Reshaping a minibinder against an Acidilobus DUF2797 protein

The binder covers a two-part surface on a DUF2797 domain-containing protein from Acidilobus. One part is a loop rich in hydrophobic side chains, and the other is a helix face that mixes greasy and charged residues, with two aspartates in loops nearby. All structures and binding effects described here come from computation, and none was measured in a laboratory.

The target sequence, which may be one domain of the protein: MITVGATRAILRLVKQRIGEPALRKVEPPKGFLFVTSQESVDIVTYPASLDYLLVQPEGYSDVFKYTSELKIAQEPWQSYCQWHNGPLDEADDPLKRLYCPVAAEGFCSKHRRSERAIYTLCLDSRSEKALEACKYIDSVVKGEYVVYMLDYGGDKPKVGATRKFRLLERIAEQPHVVATVIMEVDSLLAARKAEMRISSSGIAVESWRHKLLNAQDHYFASLRLSEAASKASKLLGVQWDNKLFSIVSQDFISMRPRVVDAESLVDKSLIPWASWGGFIMFKDSGGSLVAVKSSQLMHKNSLIVDLGST

The starting binder, a helical design of 70 residues: GRAQLERDLRRAWRIYLKNQAVLREEGLATPANVRLARRMYLRERARIVRRFERENGLRVSEAYVESFER

Co-folded model of the target and the binder:
């Protein structure tokens, strides 16, 4: 049987649509006692849903939105250069981007000295070279950055730094129950140093292993994160605004999909169904729901798509 | 006075024990939550002791305070 239109493609982005926020009051469990009258916690909740996958056919720089049936290609997968022409300092339309079509780990030789590559180096390492990368970005890009913290029920929250315009999207890409902003700054170096200072103090960690855990403990996650945020703000000499928020995908979290390795889905017809926390949930031809870490598929020729069907 | 201190310390401990029980009954007794409830208790205990020390010009030992944790 000849399959018309099937194309090997690179997954470039899992785009979420983030909707209007609503205030949620979260109550403690019945019977839990406090000396003070602070019995509920306010969380601003943003709904999120999967908008589309951004896919790049092999051999092209152009990208396409994709929401249709796909297959995961047979291994091995080739990594592709992560560079694209989108701006570093402001939000853009991903559909108007052009991506580098060259196979490479991380960034190809043409793009490894690009502003995007240097930005990535700043955030990914604690080395002196990484801090010099932060300084360079500050000298050539006028940006606004936030230092944020997340709680997901573990021993310590996670601290991170990101561009202000990308905050909600960046939080949605990570497993979390609640999140908060510790500070806003106009220097990437300052944001990175604050992140490192918080983690070095033992208040938070800079990374954790992504897992799908039961995140129904919103009240105590909020109390834990608030304690950590208060300590972090005192450490940094800033005022914390006491605002907690969460990005929620009901389609994803309520379904509790089984997490599998992407290679176990090879040859199956799959429909992208939902995304949250750095996972993509697919519905297979039998109606079963499974999730994979998006990082297993990203920036690789991991997909077979049919662009003629759009 | 002393009687008030002792009543407040005993109440704080009873609240702590109740809160730990609630966490267990609700299936929420994760290590993080158990530690959170203990930190809440220790903060309240410290507040009670510091208030008494200020009002009476006295010092209270940790051993005395811990004697109410029964």
């Amino acid at each position: 049987m000849i399959t018309v239109g099937a194309t090997r493609a690179i997954l470039r982005l899992v785009k979420q649509r983030i909707g209007e926020p609503a205030l949620r009051k979260v109550e403690p469990p019945k019977g839990f006692l406090f000396v003070t009258s602070q019995e509920s916690v306010d969380i601003v909740t943003y709904p999120a849903s999967l908008d589309y996958l951004l896919v790049q056919p092999e051999g092209y720089s152009d990208v396409f939105k994709y929401t249709s049936e796909l297959k995961i290609a047979q291994e091995p997968w080739q990594s592709y250069c992560q560079w694209h022409n989108g701006p570093l300092d402001e939000a853009d339309d991903p559909l108007k981007r052009l991506y580098c079509p060259v196979a490479a780990e991380g960034f190809c030789s043409k793009h490894r000295r690009s502003e995007r590559a240097i930005y990535t180096l700043c955030l990914d390492s604690r080395s002196e070279k990484a801090l010099e990368a932060c300084k360079y970005i500050d000298s050539v890009v006028k940006g606004e950055y936030v230092v944020y913290m997340l709680d997901y029920g573990g021993d310590k929250p996670k601290v991170g730094a990101t561009r202000k315009f990308r905050l909600l999207e960046r939080i949605a890409e990570q497993p979390h129950v609640v999140a908060t902003v510790i500070m806003e700054v106009d220097s990437l170096l300052a944001a990175r140093k604050a992140e490192m200072r918080i983690s070095s103090s033992g208040i938070a960690v800079e990374s954790w292993r992504h897992k799908l855990l039961n995140a129904q403990d919103h009240y105590f996650a909020s109390l834990r994160l608030s304690e950590a945020a208060s300590k972090a703000s005192k450490l940094l000499g800033v005022q914390w605004d006491n605002k907690l928020f969460s990005i929620v995908s009901q389609d994803f979290i309520s379904m509790r999909p089984r997490v599998v390795d992407a290679e176990s889905l090879v040859d199956k017809s799959l429909i992208p169904w939902a995304s949250w926390g750095g996972f993509i949930m697919f519905k297979d031809s039998g109606g079963s729901l499974v999730a994979v870490k998006s990082s297993q598929l990203m920036h690789k020729n991991s997909l077979i798509v049919d662009l003629g069907s759009t | 006075g002393r009687a008030q201190l002792e009543r407040d310390l005993r109440r704080a401990w009873r609240i702590y024990l109740k809160n730990q029980a609630v966490l267990r009954e609700e299936g929420l007794a994760t290590p993080a939550n158990v530690r959170l409830a203990r930190r809440m208790y220790l903060r309240e205990r410290a507040r009670i002791v510091r208030r008494f020390e200020r009002e009476n010009g006295l010092r209270v030992s940790e051993a005395y305070v811990e004697s109410f944790e029964r």

Each round applies a few swaps to the parent sequence, meaning the best design so far, and is judged against it. Swaps are always in the binder.

1. We begin with Asn33Phe, Met40Ile and Glu44Asp. Binder Asn33 hydrogen-bonds to target Asp217 and Arg224 and touches Phe220, while Met40 rests against target Phe32 and Phe34, and Glu44 against Val35. If we introduce these swaps, the prediction is looser binding, and the parent stays. The variant has no reliable bound structure, but phenylalanine cannot make the asparagine's hydrogen bonds, which may be part of the cost.

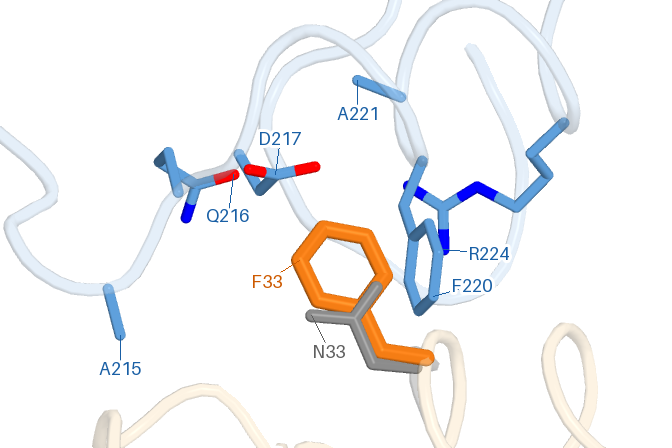
Asn33Phe near target Asp217, Phe220 and Arg224, with the old side chain in gray, the new one in orange and target residues in blue. Dashes in these pictures mark polar contacts in a single prediction; the text follows the consensus of the predictions, so the two can differ.

2. Binder Asn19 lies against target Phe32 and Leu33 and hydrogen-bonds to the Leu33 backbone, while binder Arg35 forms a salt bridge with target Asp155. Asn19Leu with Arg35Met — predicted call: much worse. The parent is kept, and the variant's placement is uncertain. Both swaps replace a polar group with a greasy one, probably leaving its target partner unsatisfied.

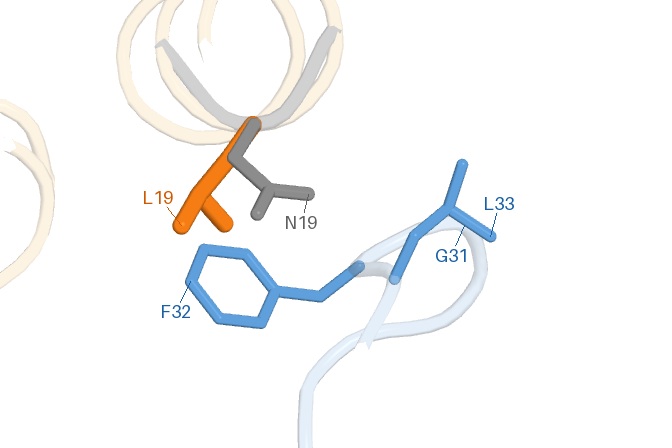
Asn19Leu, overlaid on the parent's pose, beside target Gly31, Phe32 and Leu33.

3. Next come Leu23Ile, Glu44Asp and Phe68Tyr. Leu23 touches target Phe32 and Phe220, Glu44 touches target Val35, and Phe68, on the third helix, has no lasting contact. This combination is expected to raise affinity, and it becomes the parent sequence. The swapped positions keep the same partners, but binder Arg11 now leans on target Val35 and hydrogen-bonds to its backbone. That added grip may explain the gain, though no single swap can claim it.

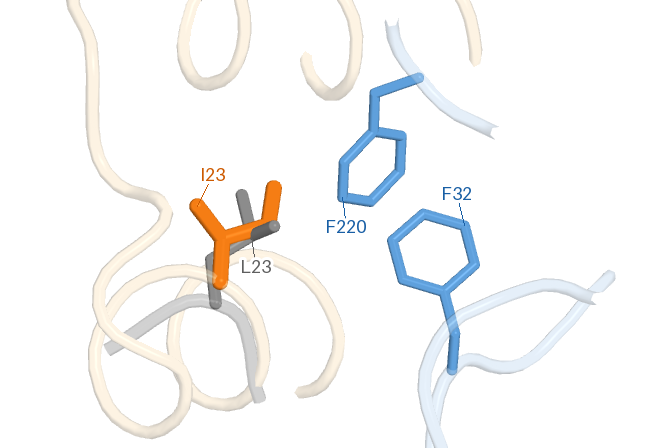
Leu23Ile with target Phe32 and Phe220.

4. Asn19Asp alters the binder's link to the target Leu33 backbone, and Arg39His replaces a salt-bridge partner of target Glu227. If we introduce both, we expect much looser binding, so neither is kept. No trustworthy pose emerges. Aspartate plausibly suffers by placing a charge beside hydrophobic residues, and the shorter, mostly neutral histidine is a poor substitute for arginine.

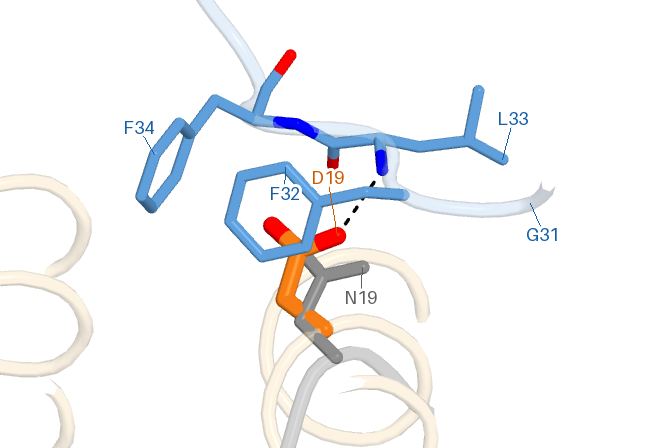
Asn19Asp beside target Gly31 through Phe34.

5. In the parent, Ile15 sits against target Leu33, Phe34 and Val35, while Glu26 makes no persistent contact. Ile15Val with Glu26Gln — predicted call: better, and both carry forward. The smaller valine keeps the same neighbors, Gln26 hydrogen-bonds to the backbone of target Lys30, and binder Leu28 gains contact with target Pro29. An amide can donate a hydrogen bond where a carboxylate cannot, so the gain may come from securing this end of the loop.

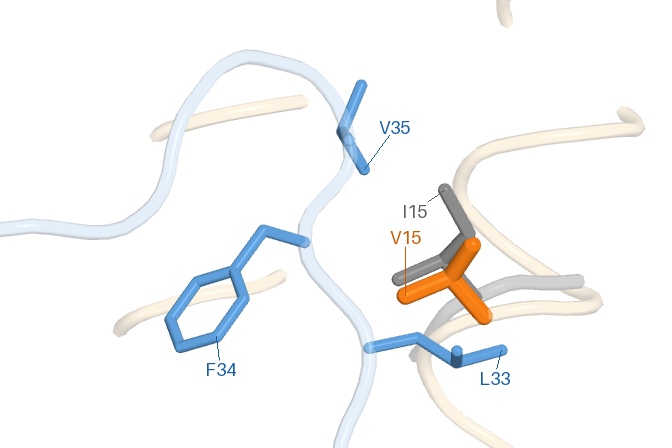
Ile15Val against target Leu33, Phe34 and Val35.

6. This round tries Val22Asp, Leu36Val and Arg47Tyr. Val22 covers target Gly31 and Phe32, Leu36 nestles among target Phe220, Leu223 and Arg224, and Arg47 only grazes target Thr36. These swaps are expected to lower affinity sharply and are dropped. With no dependable structure, we can only infer that a charge beside Phe32, or a shorter reach toward the target helix, spoils the packing.

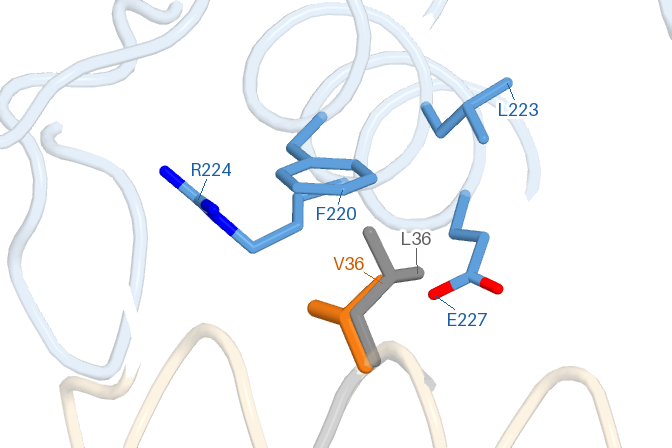
Leu36Val, overlaid on the parent's pose, facing target Phe220, Leu223, Arg224 and Glu227.

7. Now we try Leu28Met, Ala32Ile and Asn33Asp. Leu28, in a binder loop, touches target Pro29, Ala215, Asp217 and Phe220. Binder Ala32 abuts target Arg224, and binder Asn33 hydrogen-bonds to that arginine while touching Phe220. If we introduce all three, the model gives much looser binding, and the parent stands. The binding mode is unresolved, but isoleucine may crowd Arg224, and the new aspartate may be repelled by target Asp217.

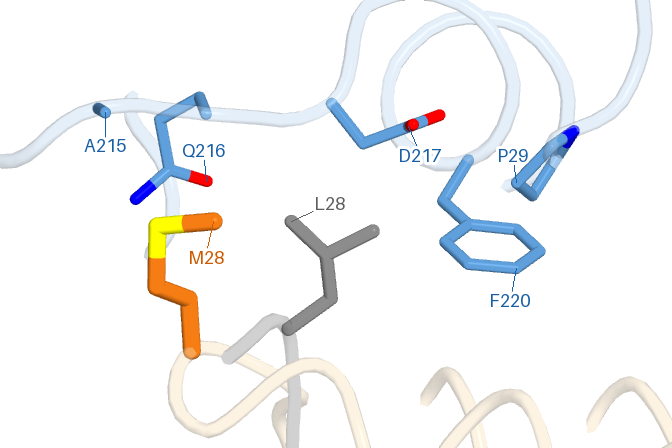
Leu28Met near target Pro29, Ala215, Asp217 and Phe220.

8. Binder Lys18 touches target Leu33, whereas Ala21 and Ala37 have no regular partners. Lys18Gln, Ala21Arg and Ala37Val — predicted call: better, giving a new parent sequence. Gln18 keeps the Leu33 contact and hydrogen-bonds to the backbone of target Gly31. Val37 reaches target Phe32 as binder Ile23 loses touch with it, and Arg21 stays clear of the target. The new backbone bond and the hydrophobic contact are both plausible contributors.

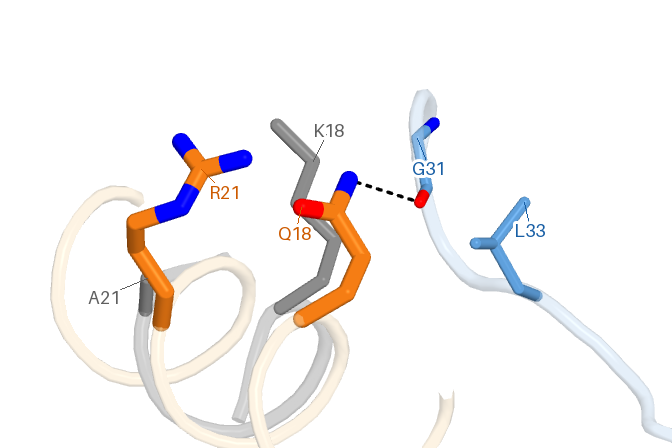
Lys18Gln and Ala21Arg, with target Gly31 and Leu33.

9. Tyr64Glu and Val65Ala change third-helix residues that have no sustained contact with the target. This pair in the binder is expected to raise affinity, and both swaps join the parent. Neither new residue engages the target either, so the contacts do not explain the result.

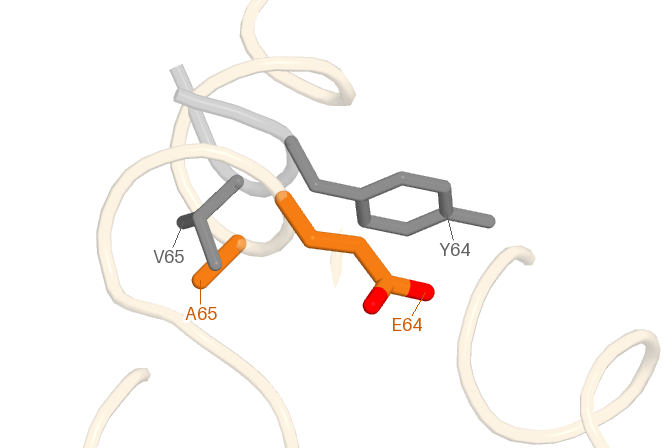
Tyr64Glu and Val65Ala, with no target residue near enough to draw.

10. Asn19Gln and Val22Met lengthen two side chains that together cover target Gly31, Phe32 and Leu33. If we introduce them, the forecast is much looser binding, and we keep the parent. Gln19 retains the backbone bond to Leu33 but no longer nestles against that residue, while Met22 keeps valine's partners. Binder Gln18 gains a bond to the Leu33 backbone and Arg39 packs closer to target Glu227, yet binder Val37 and Met40 lose Phe32, and Leu28 loses target Pro29. The longer side chains may prop the binder away from the loop.

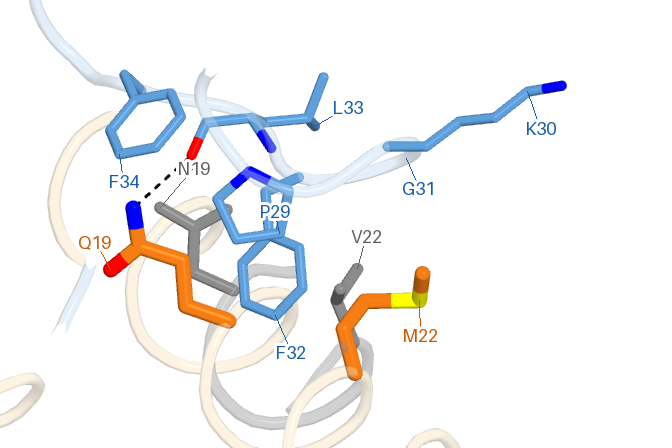
Asn19Gln and Val22Met along target Pro29 through Phe34.

11. Binder Val15 spans target Leu33, Phe34 and Val35, and Asp44 also touches Val35. Val15Ala with Asp44Asn — predicted call: much worse, so both are discarded. Asn44 still meets Val35, but Ala15 reaches only Leu33. Binder Arg11 loses its bond to the Val35 backbone and Leu28 loses target Pro29, although Arg39 adds contact with target Glu227. Valine can stand in for isoleucine here, but alanine is probably too small.

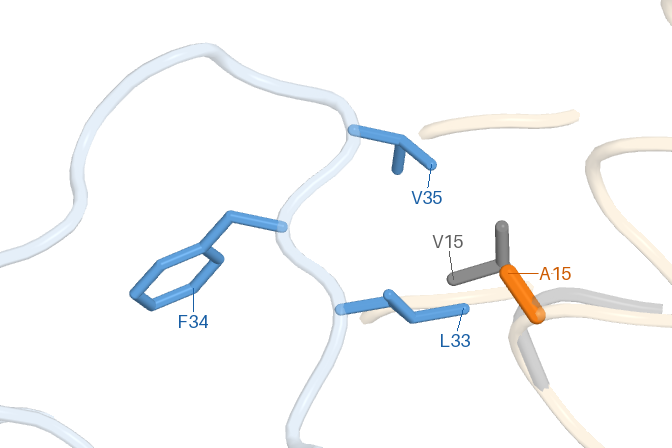
Val15Ala with target Leu33, Phe34 and Val35.

12. The swaps are Ala12Tyr, Val22Tyr and Gln26Leu. Ala12 just brushes target Val35, Val22 lies over target Gly31 and Phe32, and Gln26 binds the target Lys30 backbone. This set is expected to lower affinity greatly and is set aside. Tyr12 now presses against Val35, and Tyr22 adds a bond to the Gly31 backbone. However, Leu26 loses hold of the target, binder Arg11 and Gln18 lose their bonds to Val35 and Gly31, and Val15 loses target Phe34. The bulky rings seem to gain contacts at their neighbors' expense.

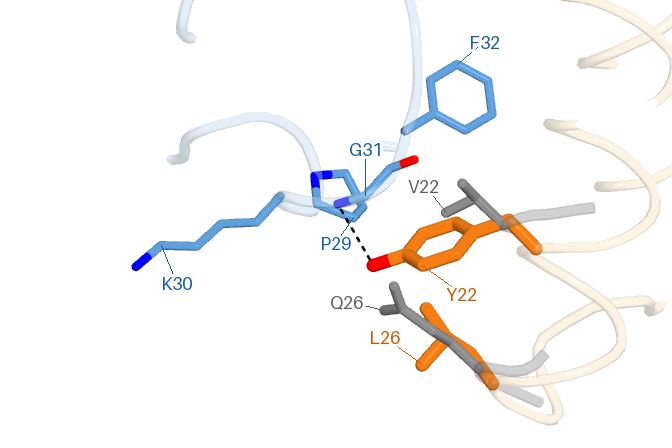
Val22Tyr and Gln26Leu beside target Pro29, Lys30, Gly31 and Phe32.

13. Val22Glu again changes the residue over target Gly31 and Phe32, and Arg47Asn shortens one that skims target Thr36. If we introduce the pair, we expect much looser binding, and the parent remains. Glu22 touches Gly31 but not Phe32, Asn47 has no stable contact, and binder Gln18 loses its Gly31 bond. Extra packing between binder Arg39 and target Glu227 does not appear to compensate. A carboxylate is probably a poor cover for an aromatic ring.

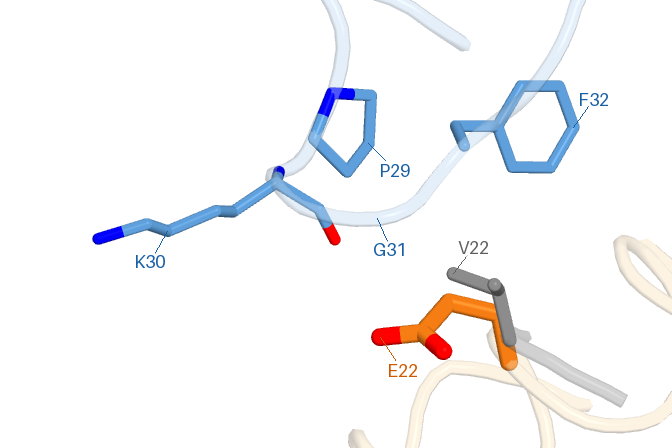
Val22Glu near target Pro29, Lys30, Gly31 and Phe32.

14. Binder Arg11 touches target Val35 and hydrogen-bonds to the Phe34 and Val35 backbone. Binder Asn33 and Leu36 both meet target Phe220 and Arg224, and Leu36 also meets Leu223. Arg11Ala, Asn33Leu and Leu36Trp — predicted call: much worse, and none is retained. Ala11 no longer holds the target, and the leucine at binder position 33 keeps Phe220 but cannot bond to Arg224. Trp36 keeps its neighbors and adds a bond to target Glu227, yet binder Ala32 and Met40 lose Arg224 and Leu223, respectively. Lost hydrogen bonds and crowding could both contribute.

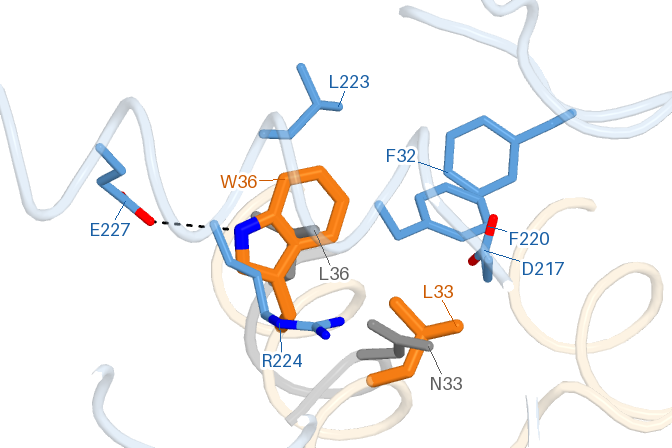
Leu36Trp and Asn33Leu among target Phe32, Asp217, Phe220, Leu223, Arg224 and Glu227.

15. Asn19Val and Val22Ile revisit the binder residues covering target Gly31 through Leu33. Together they are expected to lower affinity steeply, leaving the parent unchanged. The complex cannot be modelled with confidence. Valine cannot make the asparagine's bond to the Leu33 backbone, but since glutamine kept that bond in a variant that also fared poorly, size and shape may matter too.

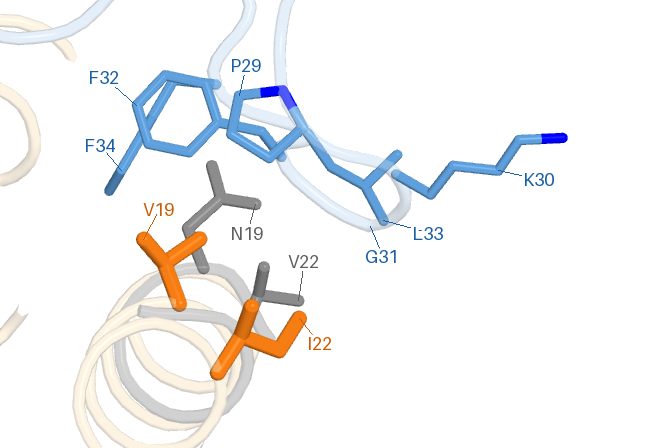
Asn19Val and Val22Ile along target Pro29 through Phe34.

16. Here we try Gln18Leu, Asn33Lys and Arg47Gln. Gln18 bonds to the target Gly31 backbone and touches Leu33, binder Asn33 bonds to target Arg224, and Arg47 lightly contacts target Thr36. If we introduce these, the prediction is much looser binding, so the parent is retained. No convincing pose is found. Leucine cannot make the Gly31 bond, and lysine would put a positive charge next to Arg224, so either could be responsible.

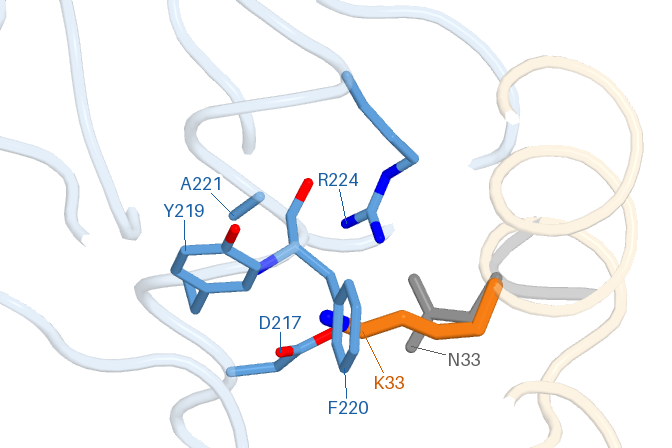
Asn33Lys, overlaid on the parent's pose, near target Asp217, Phe220 and Arg224.

The best design overall is the parent from round 9, carrying Ile15Val, Lys18Gln, Ala21Arg, Leu23Ile, Glu26Gln, Ala37Val, Glu44Asp, Tyr64Glu, Val65Ala and Phe68Tyr. It is predicted to bind far better than the starting binder, through a confidently modelled interface.

Its sequence: GRAQLERDLRRAWRVYLQNQRVIREQGLATPANVRLVRRMYLRDRARIVRRFERENGLRVSEAEAESYER

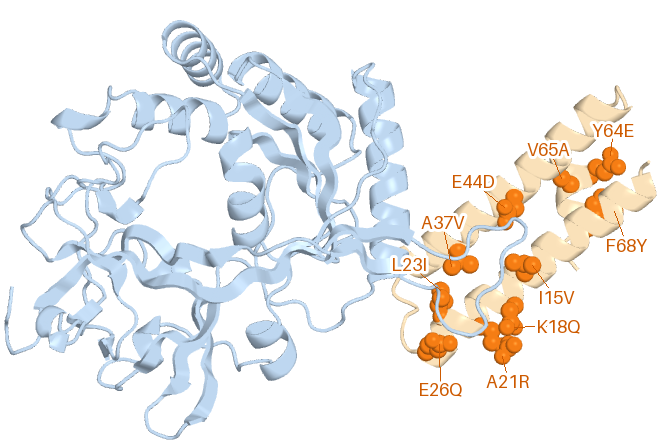
The whole final complex, with the target in pale blue, the binder in pale orange and side chains that differ from the start as orange spheres.

Because swaps were always made in groups, the lessons for single positions are inferences. Along the target loop from Lys30 to Val35, the predictions favor side chains that hydrogen-bond to the backbone: binder Arg11, Gln18, Asn19 and Gln26. Between them they favor moderately sized hydrophobic residues, with binder Val15, Val22, Val37 and Met40 covering target Phe32, Leu33 and Phe34.

On the target helix, they favor binder Ile23 and Leu36 against Phe220, and a small Ala32 and a neutral, polar Asn33 beside Arg224. Binder Arg39 and Arg43 pair with target Glu227, and binder Arg35 with target Asp155.

The predictions argue against trading these polar anchors for greasy residues, shrinking binder position 15 to alanine, or putting charge or extra bulk at positions 19 and 22. Every variant that altered binder Asn19, Val22, Asn33 or Leu36 is predicted to bind less well, so the favored route preserves them and adds compact contacts around them.